Side-chain swaps in a minibinder against a Rhodococcus anti-anti-sigma factor

The target is an anti-anti-sigma factor from Rhodococcus, a member of a protein family that helps regulate bacterial transcription. Its binding site combines an exposed strand edge, a largely nonpolar helical surface flanked by arginines, and an acidic loop.

Target sequence: MTATENIAVRTLPMRAGPPGAATRWAAGAQFCAQQISSALVRVGVGGEIDVRNAAALSEYSCTQLRSSPRVILDLSEVGFFGTPGLTVFDELDEVTRQNSARWALVCGRPVERLLRAADPEQRIPKHFSLESAMRSLSHAA

Starting binder, 63 residues: PPPAEDDEALAELIRLVSASSGPFFGYNADRDYYELRTPDGEVRFPTLEDALAYYRRYIRAAR

A model of the two together, with the target as the first chain:
Amino acid sequence: MTATENIAVRTLPMRAGPPGAATRWAAGAQFCAQQISSALVRVGVGGEIDVRNAAALSEYSCTQLRSSPRVILDLSEVGFFGTPGLTVFDELDEVTRQNSARWALVCGRPVERLLRAADPEQRIPKHFSLESAMRSLSHAA
Amino acid sequence: PPPAEDDEALAELIRLVSASSGPFFGYNADRDYYELRTPDGEVRFPTLEDALAYYRRYIRAAR
């Protein structure tokens, strides 16, 4: 899409409507961003994460983290989580190294199973509820 | 929690699969099985040992 005005959701004029979850579809998965507070966005994911959509999820999530000081990546509803999805976590960490933003992960079974094996030093804290993830982000300022 | 041996087998499988750009591996929570997805299709395994053995043969044959 070549446009004189960008079509990206993050730059649309307010006349296009209020904020709220913007659903993105990416080959077997849907992503949505939900503003929880003025400084916290939840990225919800449904469906399957695999090679077809891992990069799209990474870009979607990182975009939110560049625009909000805190993001929760909520994968608790993901029914299949493939190994390409593990790269999303590294890319979110890279954003936090570039600014003062922070993120937290809510797991479901597929994510927990893979991450426990792939991250044995537990570098990425695993939460199993939105509430737990929210508490983790409120401590560090 | 699952036995530590299962974690080691899964970690090895993740490492091997991640070294390739085509195939990938995951866990299907609704059906409680491991699944390898390749350009040729999907293969499902009830155990990690089966998945690991299959994938080692797969990468040898794919070369």
């Amino acid at each position: 899409m070549t446009a004189t005005e960008n079509i990206a959701v993050r730059t649309l004029p307010m006349r296009a409507g209020p904020p709220g979850a913007a659903t993105r579809w990416a080959a077997g998965a849907q992503f949505c961003a939900q503003q929880i507070s003025s400084a916290l966005v939840r990225v919800g994911v449904g469906g399957e994460i695999d090679v077809r959509n891992a990069a799209a999820l990474s870009e979607y999530s990182c975009t939110q983290l560049r625009s909000s000081p805190r993001v929760i990546l909520d994968l608790s509803e993901v029914g299949f989580f493939g190994t390409p999805g593990l790269t999303v976590f590294d890319e979110l960490d890279e954003v936090t190294r570039q600014n003062s933003a922070r993120w937290a992960l809510v797991c479901g079974r597929p994510v927990e199973r893979l991450l426990r094996a792939a991250d044995p030093e537990q570098r990425i804290p695993k939460h199993f509820s939105l509430e737990s993830a929210m508490r983790s982000l409120s401590h560090a300022a | 929690p699952p036995p530590a041996e299962d974690d080691e087998a899964l970690a090895e499988l993740i490492r091997l699969v991640s070294a390739s750009s085509g195939p990938f591996f995951g866990y299907n929570a609704d059906r409680d099985y491991y699944e390898l997805r390749t350009p040729d299709g999907e293969v499902r395994f009830p155990t990690l040992e089966d998945a690991l053995a299959y994938y080692r043969r797969y990468i040898r044959a794919a070369r």

All structures and outcomes described here come from computational prediction, and none has been measured experimentally.

In the starting design, the binder's first helix lies against target Thr83, Arg113, Arg116, Ala117 and Ala118. Its first strand and the following loop form backbone hydrogen bonds with target Thr83 and Gly79, while its second strand reaches target Glu48 and Asp50. Each round applies one or two swaps to the running best and is judged against it.

Round 1. A29L enlarges a binder loop alanine that rests on target Pro110 and shares a backbone hydrogen bond with Gly79. Predicted binding is about the same, and the swap is not kept. Leucine preserves both contacts and adds packing against target Gly79 and Arg109, while binder Leu10 loses touch with Arg113. There appears to be room here, but little reward for filling it.

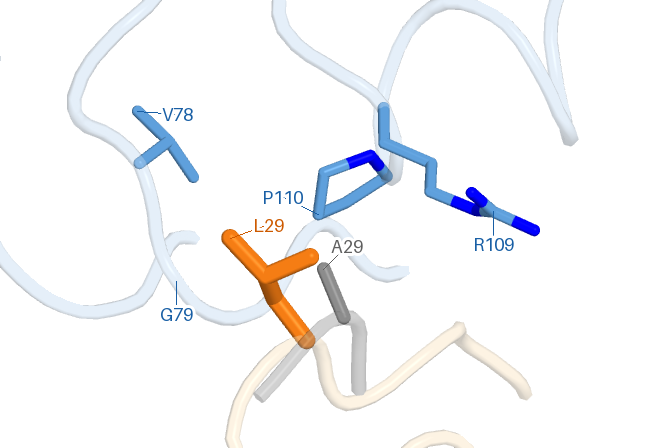
A29L beside target Gly79, Arg109 and Pro110, with the old side chain in gray, the new one in orange and target residues in blue. Only one of the repeated predictions is pictured each time, with dashes for its possible hydrogen bonds; a bond that most other predictions lack is treated as absent in the text.

Round 2. A29D puts a negative charge at the same binder position, next to target Gly79 and Pro110. The variant is predicted to bind worse and is dropped. It cannot be placed reliably on the target. One possibility is that shielding a carboxylate from water costs more than the nearby target Arg109 can repay.

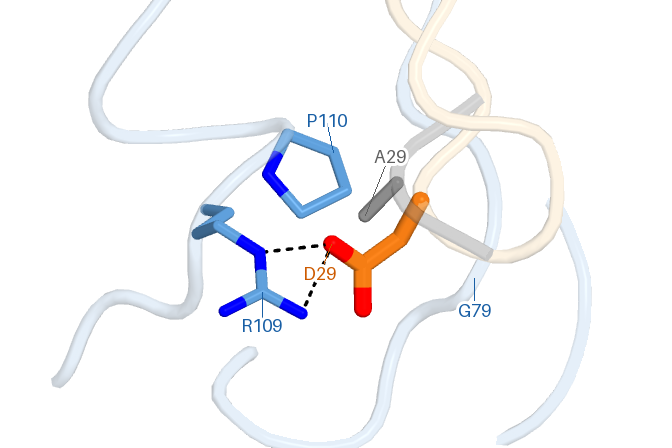
A29D with target Gly79, Arg109 and Pro110.

Round 3. D7W/G26F replaces binder Asp7, which forms a salt bridge with target Arg116, and Gly26, a strand residue that grazes target Phe80, Phe81, Gly82 and Leu114. The result is a predicted loss, and neither swap is kept. The binding geometry becomes uncertain. Removing the charge pair could be responsible, as could forcing a ring into the space beside the target's strand.

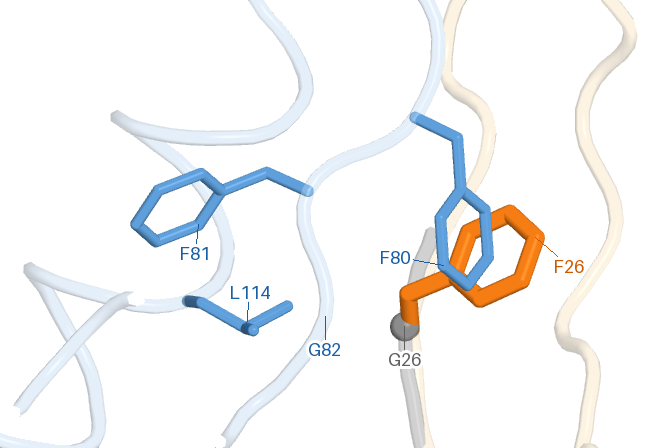
G26F laid onto the earlier design's pose, among target Phe80, Phe81, Gly82 and Leu114.

Round 4. I14T/Y34F alters the binder's helical Ile14, packed against target Thr83 and Ala118, and its second-strand Tyr34, hydrogen-bonded to Arg113. The pair is predicted to bind worse and is set aside. No dependable arrangement emerges. Threonine offers less nonpolar surface and phenylalanine lacks the bonding hydroxyl, so either may contribute.

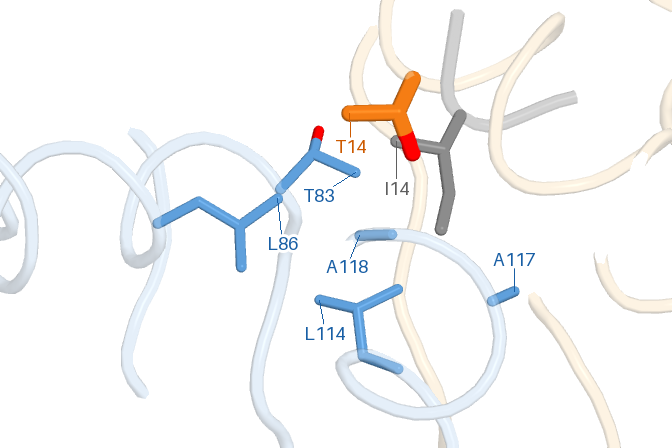
I14T facing target Thr83, Leu86, Leu114, Ala117 and Ala118.

Round 5. L10R changes a leucine of the binder's first helix that lies against target Arg113 and Ala117. This brings a predicted loss, so leucine stays. Although the new contacts cannot be assigned, a positive charge seems poorly suited to a nonpolar patch bordered by the target's own arginines.

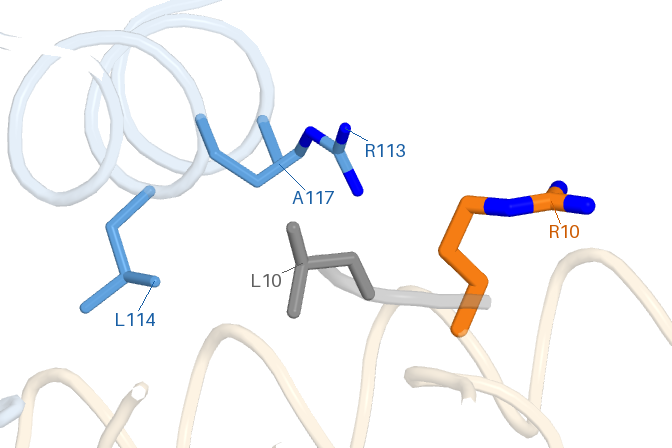
L10R superimposed on the earlier design's pose, with target Arg113, Leu114 and Ala117.

Round 6. L10Y/G26D revisits binder Leu10, on target Arg113 and Ala117, and binder Gly26, lightly touching the target strand and Leu114. The variant is predicted to bind worse and is discarded. Its position on the target is unresolved. Tyrosine may be too bulky, or the strand position may admit little more than glycine, which would also fit round 3.

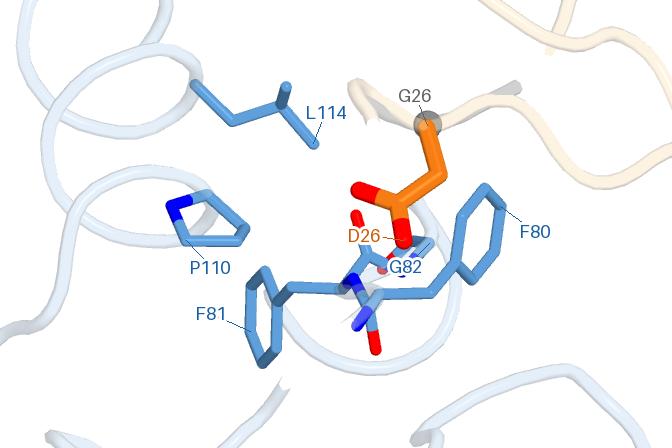
G26D laid onto the earlier design's pose, near target Phe80, Phe81, Gly82, Pro110 and Leu114.

Round 7. L48A shortens a leucine in the binder's second helix that has no consistent contact with the target. The design is predicted to bind far better and becomes the running best. Ala48 likewise makes no lasting contact. Elsewhere, binder Pro2 and Tyr34 gain packing against target Arg113. Binder Tyr27 leaves target Pro110, binder Glu35 leaves Phe80, and binder Ala29 loses its backbone bond to Gly79. These shifts do not explain so large a gain, which may arise from how the binder's own fold settles.

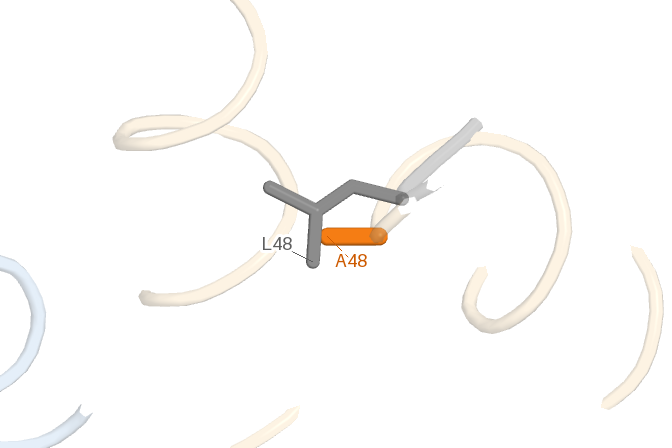
L48A with the old binder laid onto the new pose and no target residue near enough to draw.

Round 8. N28S trims a binder strand residue that only brushes target Gly79 and Phe80. Predicted binding is essentially unchanged, and asparagine is retained. Serine is equally peripheral. Binder Tyr27 gains a backbone bond to target Phe81 and packing on Arg109 and Pro110, while binder Ala29 loses its Arg109 contact. Added contacts evidently need not improve a design.

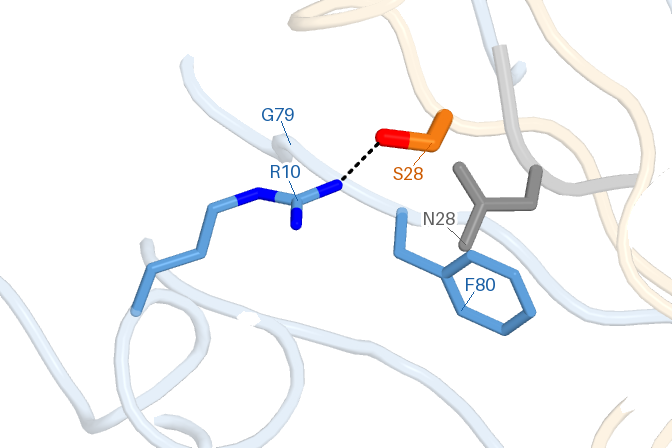
N28S near target Arg10, Gly79 and Phe80.

Round 9. L10E/I14M changes neighbours on one face of the binder's first helix: Leu10, against target Arg113 and Ala117, and Ile14, against Ala118. A large predicted loss follows, and both swaps are rejected. No trustworthy complex is obtained. Glutamate might have paired with an arginine, but the losses in rounds 5 and 6 also suggest a need for leucine's nonpolar shape. Methionine's share is unknown.

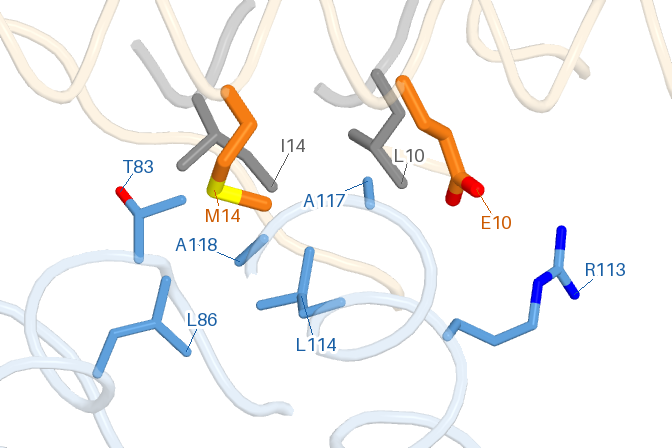
L10E/I14M opposite target Thr83, Leu86, Arg113, Leu114, Ala117 and Ala118.

Round 10. P2H/F25Y replaces binder Pro2, which touches target Arg113, and Phe25, which packs against target Thr83 and hydrogen-bonds to it through the backbone. The variant is predicted to bind worse and is not kept. His2 has no stable partner, and Tyr25 retains only the backbone-to-backbone bond, although binder Glu35 regains target Phe80. The reduced contact at either swapped position could account for the loss.

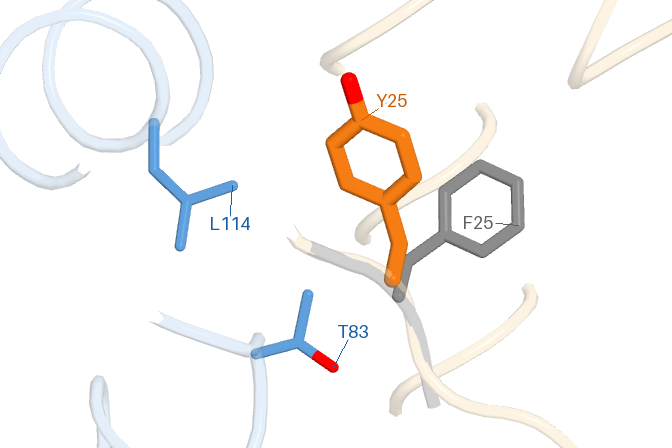
F25Y beside target Thr83 and Leu114.

Round 11. P2G/A11M exchanges binder Pro2, on target Arg113, and the helical Ala11, on Ala117. The outcome is a predicted loss, leaving the running best in place. Gly2 disengages, and Met11 reaches target Pro120 instead of Ala117, which binder Ile14 now touches. A looser terminus or a poorer fit of the long methionine may be the cause.

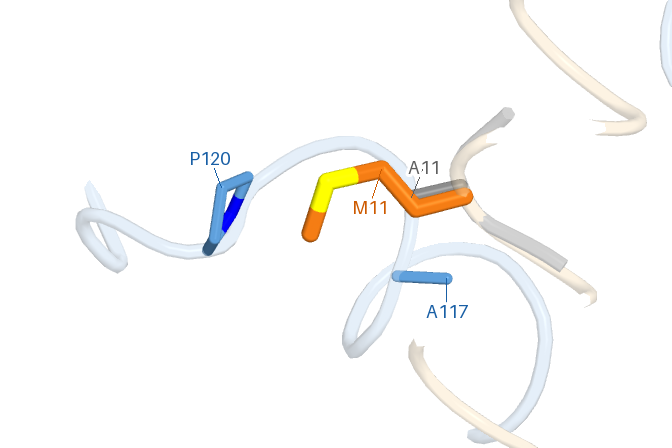
A11M with target Ala117 and Pro120.

Round 12. P2S/A29I alters binder Pro2, again on target Arg113, and Ala29, now resting on Arg109 and Pro110. This combination is predicted to bind worse and is dropped. Ser2 makes no persistent contact. Ile29 keeps alanine's partners and adds packing and a backbone bond with target Gly79, and other gains include a salt bridge from binder Asp32 to target Arg109. Every variant lacking Pro2 fares worse, which suggests that the proline matters, though it is never changed alone.

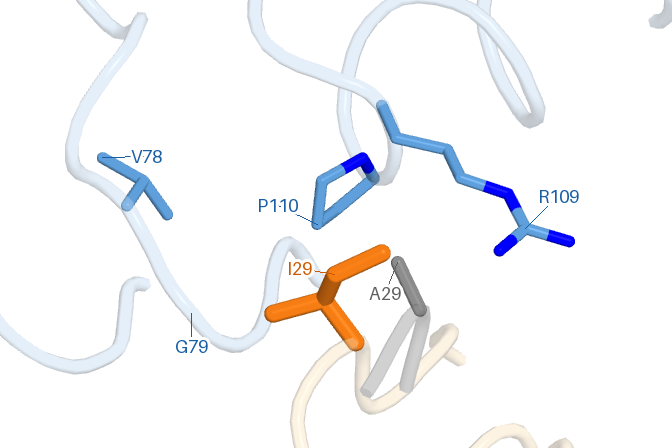
A29I among target Val78, Gly79, Arg109 and Pro110.

Round 13. F24Y/R37I changes binder Phe24, seated against target Asp50, Val51, Phe80 and Pro84, and binder Arg37, which forms salt bridges with target Glu48 and Asp50 and lies on Phe80. Predicted binding holds about level, and the pair is not adopted. Tyr24 keeps the ring's contacts, whereas Ile37 loses the bridges and scarcely reaches Phe80. The bridges may be worth little, given the arginine's proximity to target Arg52, or tyrosine may offset their loss.

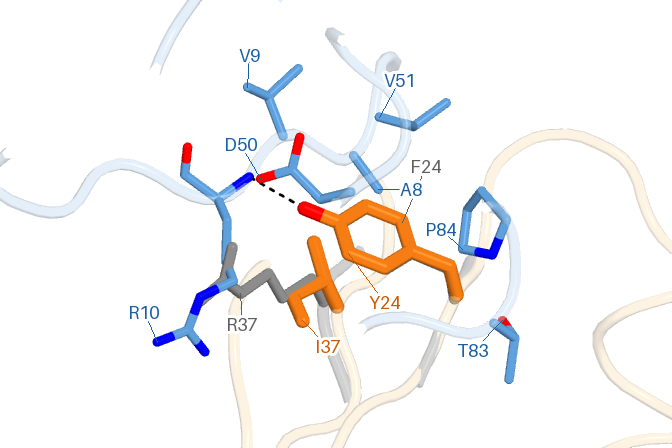
F24Y/R37I with the old binder laid onto the new pose, near target residues including Arg10, Asp50, Val51 and Pro84.

Round 14. A11E/Y27W replaces binder Ala11, against target Ala117, and the strand residue Tyr27, against Arg113. The design is predicted to bind worse and is set aside. Glu11 hardly meets Ala117. Trp27 adds target Pro110 and binder Ala29 trades Arg109 for Gly79, but binder Pro2 and Leu10 both lose Arg113. The larger ring may disturb packing around that arginine, or position 11 may need a small residue, consistent with round 11.

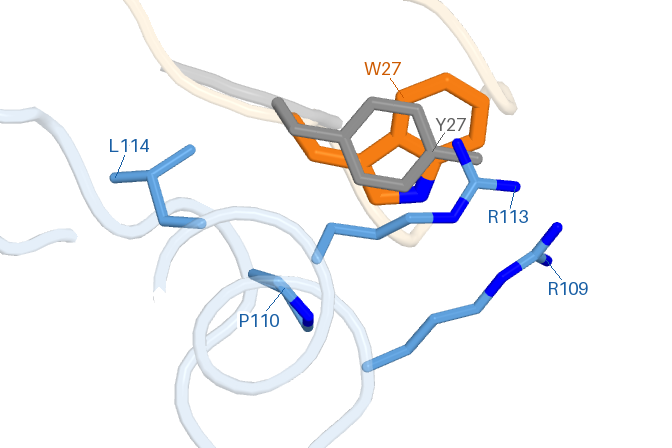
Y27W beside target Arg109, Pro110, Arg113 and Leu114.

Round 15. F24Y/F25V alters adjacent binder strand residues, Phe24 on target Asp50, Val51, Phe80 and Pro84, and Phe25 on Thr83. The result is a predicted gain, and both swaps enter the running best. Tyr24 keeps the same partners, and Val25 gives up packing on Thr83 while preserving the backbone hydrogen bonds. Binder Tyr27 gains a backbone bond to target Phe81 and contact with Pro110, and binder Glu35 meets Phe80. Valine favors strand geometry and may improve the pairing. The level result with F24Y in round 13 points toward valine, but neither swap is isolated.

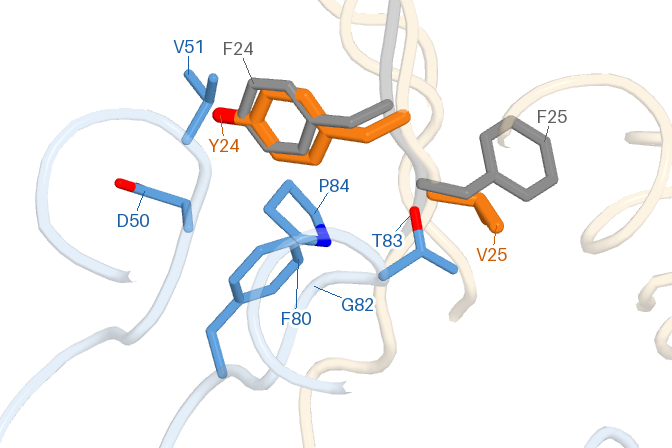
F24Y/F25V against target Asp50, Val51, Phe80, Gly82, Thr83 and Pro84.

Round 16. D32K/Y34E changes the binder's second strand, where Asp32 skims target Arg109 and Tyr34 both packs against and hydrogen-bonds to Arg113. The variant is predicted to bind worse and is discarded. Glu34 forms a salt bridge with Arg113, Lys32 finds no regular partner, and backbone bonds from binder Tyr27 to Phe81 and from binder Ala29 to Arg109 disappear. The bridge may be a poor substitute for ring packing, and Arg109 may repel the lysine.

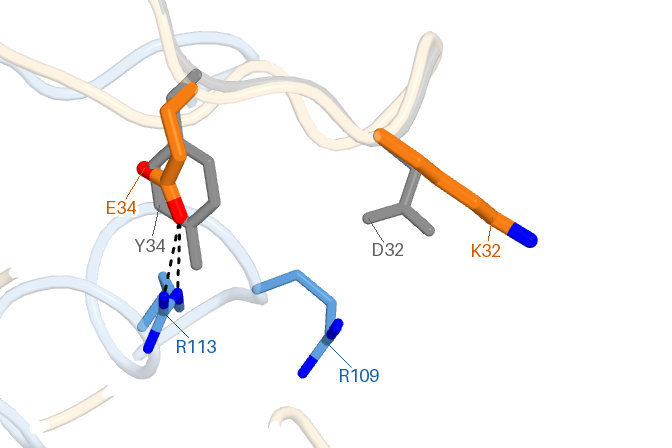
D32K/Y34E with target Arg109 and Arg113.

Round 17. S18F/Y27F replaces binder Ser18, a first-helix residue without sustained target contact, and Tyr27, which bonds to target Phe81 and Arg109 and lies on Pro110 and Arg113. The design is predicted to bind better and becomes the running best. Phe18 reaches target Thr83 and Leu86, while Phe27 keeps everything except the Arg109 hydrogen bond. Extending the helix's nonpolar face is a plausible cause, although the two swaps cannot be separated.

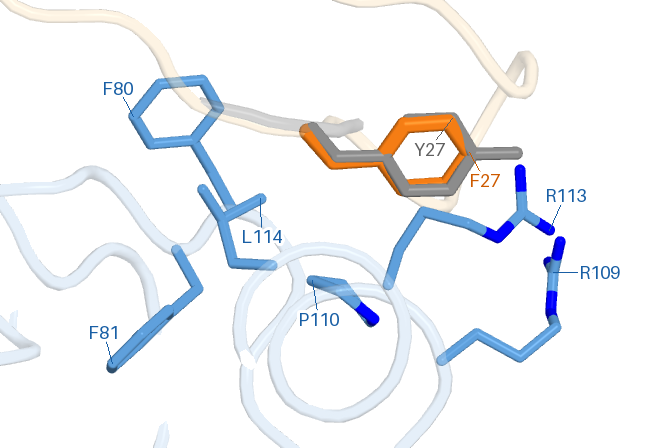
Y27F among target Phe80, Phe81, Arg109, Pro110, Arg113 and Leu114.

Round 18. I14F/D30R changes binder Ile14, against target Thr83 and Ala118, and the loop residue Asp30, at the fringe of Gly79. The predicted loss is large, and neither swap is kept. Phe14 adds target Leu114 and Ala117, but binder Ala11 loses Ala117 and binder Phe18 loses Leu86. Arg30 stays marginal. The ring may prop the helix away from the target, though the charge reversal could also contribute.

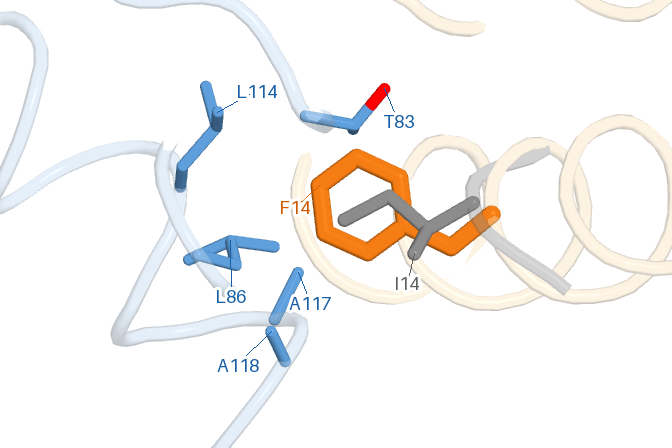
I14F facing target Thr83, Leu86, Leu114, Ala117 and Ala118.

The overall best is the design from round 17, carrying S18F/F24Y/F25V/Y27F/L48A. It is predicted to bind far better than the start, and its interface is modelled with confidence.

Final sequence: PPPAEDDEALAELIRLVFASSGPYVGFNADRDYYELRTPDGEVRFPTAEDALAYYRRYIRAAR

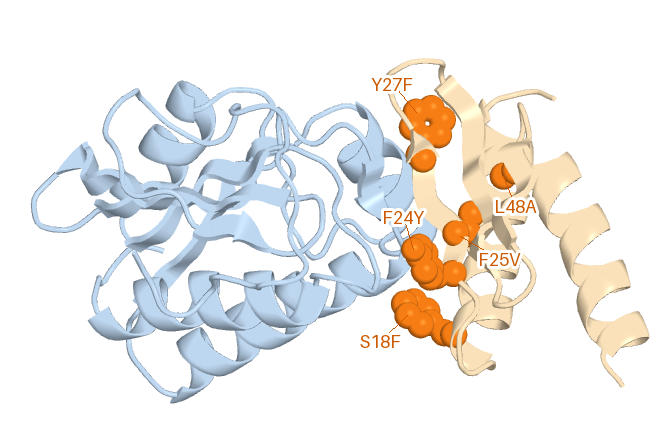
The whole final complex, with the target in pale blue, the binder in pale orange and the side chains that differ from the start as orange spheres.

The predictions favor a binder that covers the target's helical surface with a closely fitted nonpolar face. Binder Leu10 lies on target Arg113, Leu114 and Ala117, the small Ala11 on Ala117, the branched Ile14 on Thr83 and Ala118, and the aromatic Phe18 on Thr83 and Leu86. Alongside, the backbones of binder Val25, Phe27 and Ala29 pair with target Thr83, Phe81 and Gly79, with glycine retained at binder position 26.

Aromatic rings suit binder position 24, over target Val51 and Pro84, and positions 27 and 34, around target Arg113. Binder Asp7 and Asp32 complement target Arg116 and Arg109, while binder Arg37 meets the acidic loop but may be replaceable. Away from the interface, alanine is strongly favored over leucine at binder position 48.

The predictions disfavor arginine at binder position 10 and aspartate at 29. On the weaker evidence of paired swaps, they also argue against other replacements of Leu10, larger residues at 11 or 26, tryptophan at 27, and giving up the binder's Pro2, Asp7, Ile14 or Tyr34.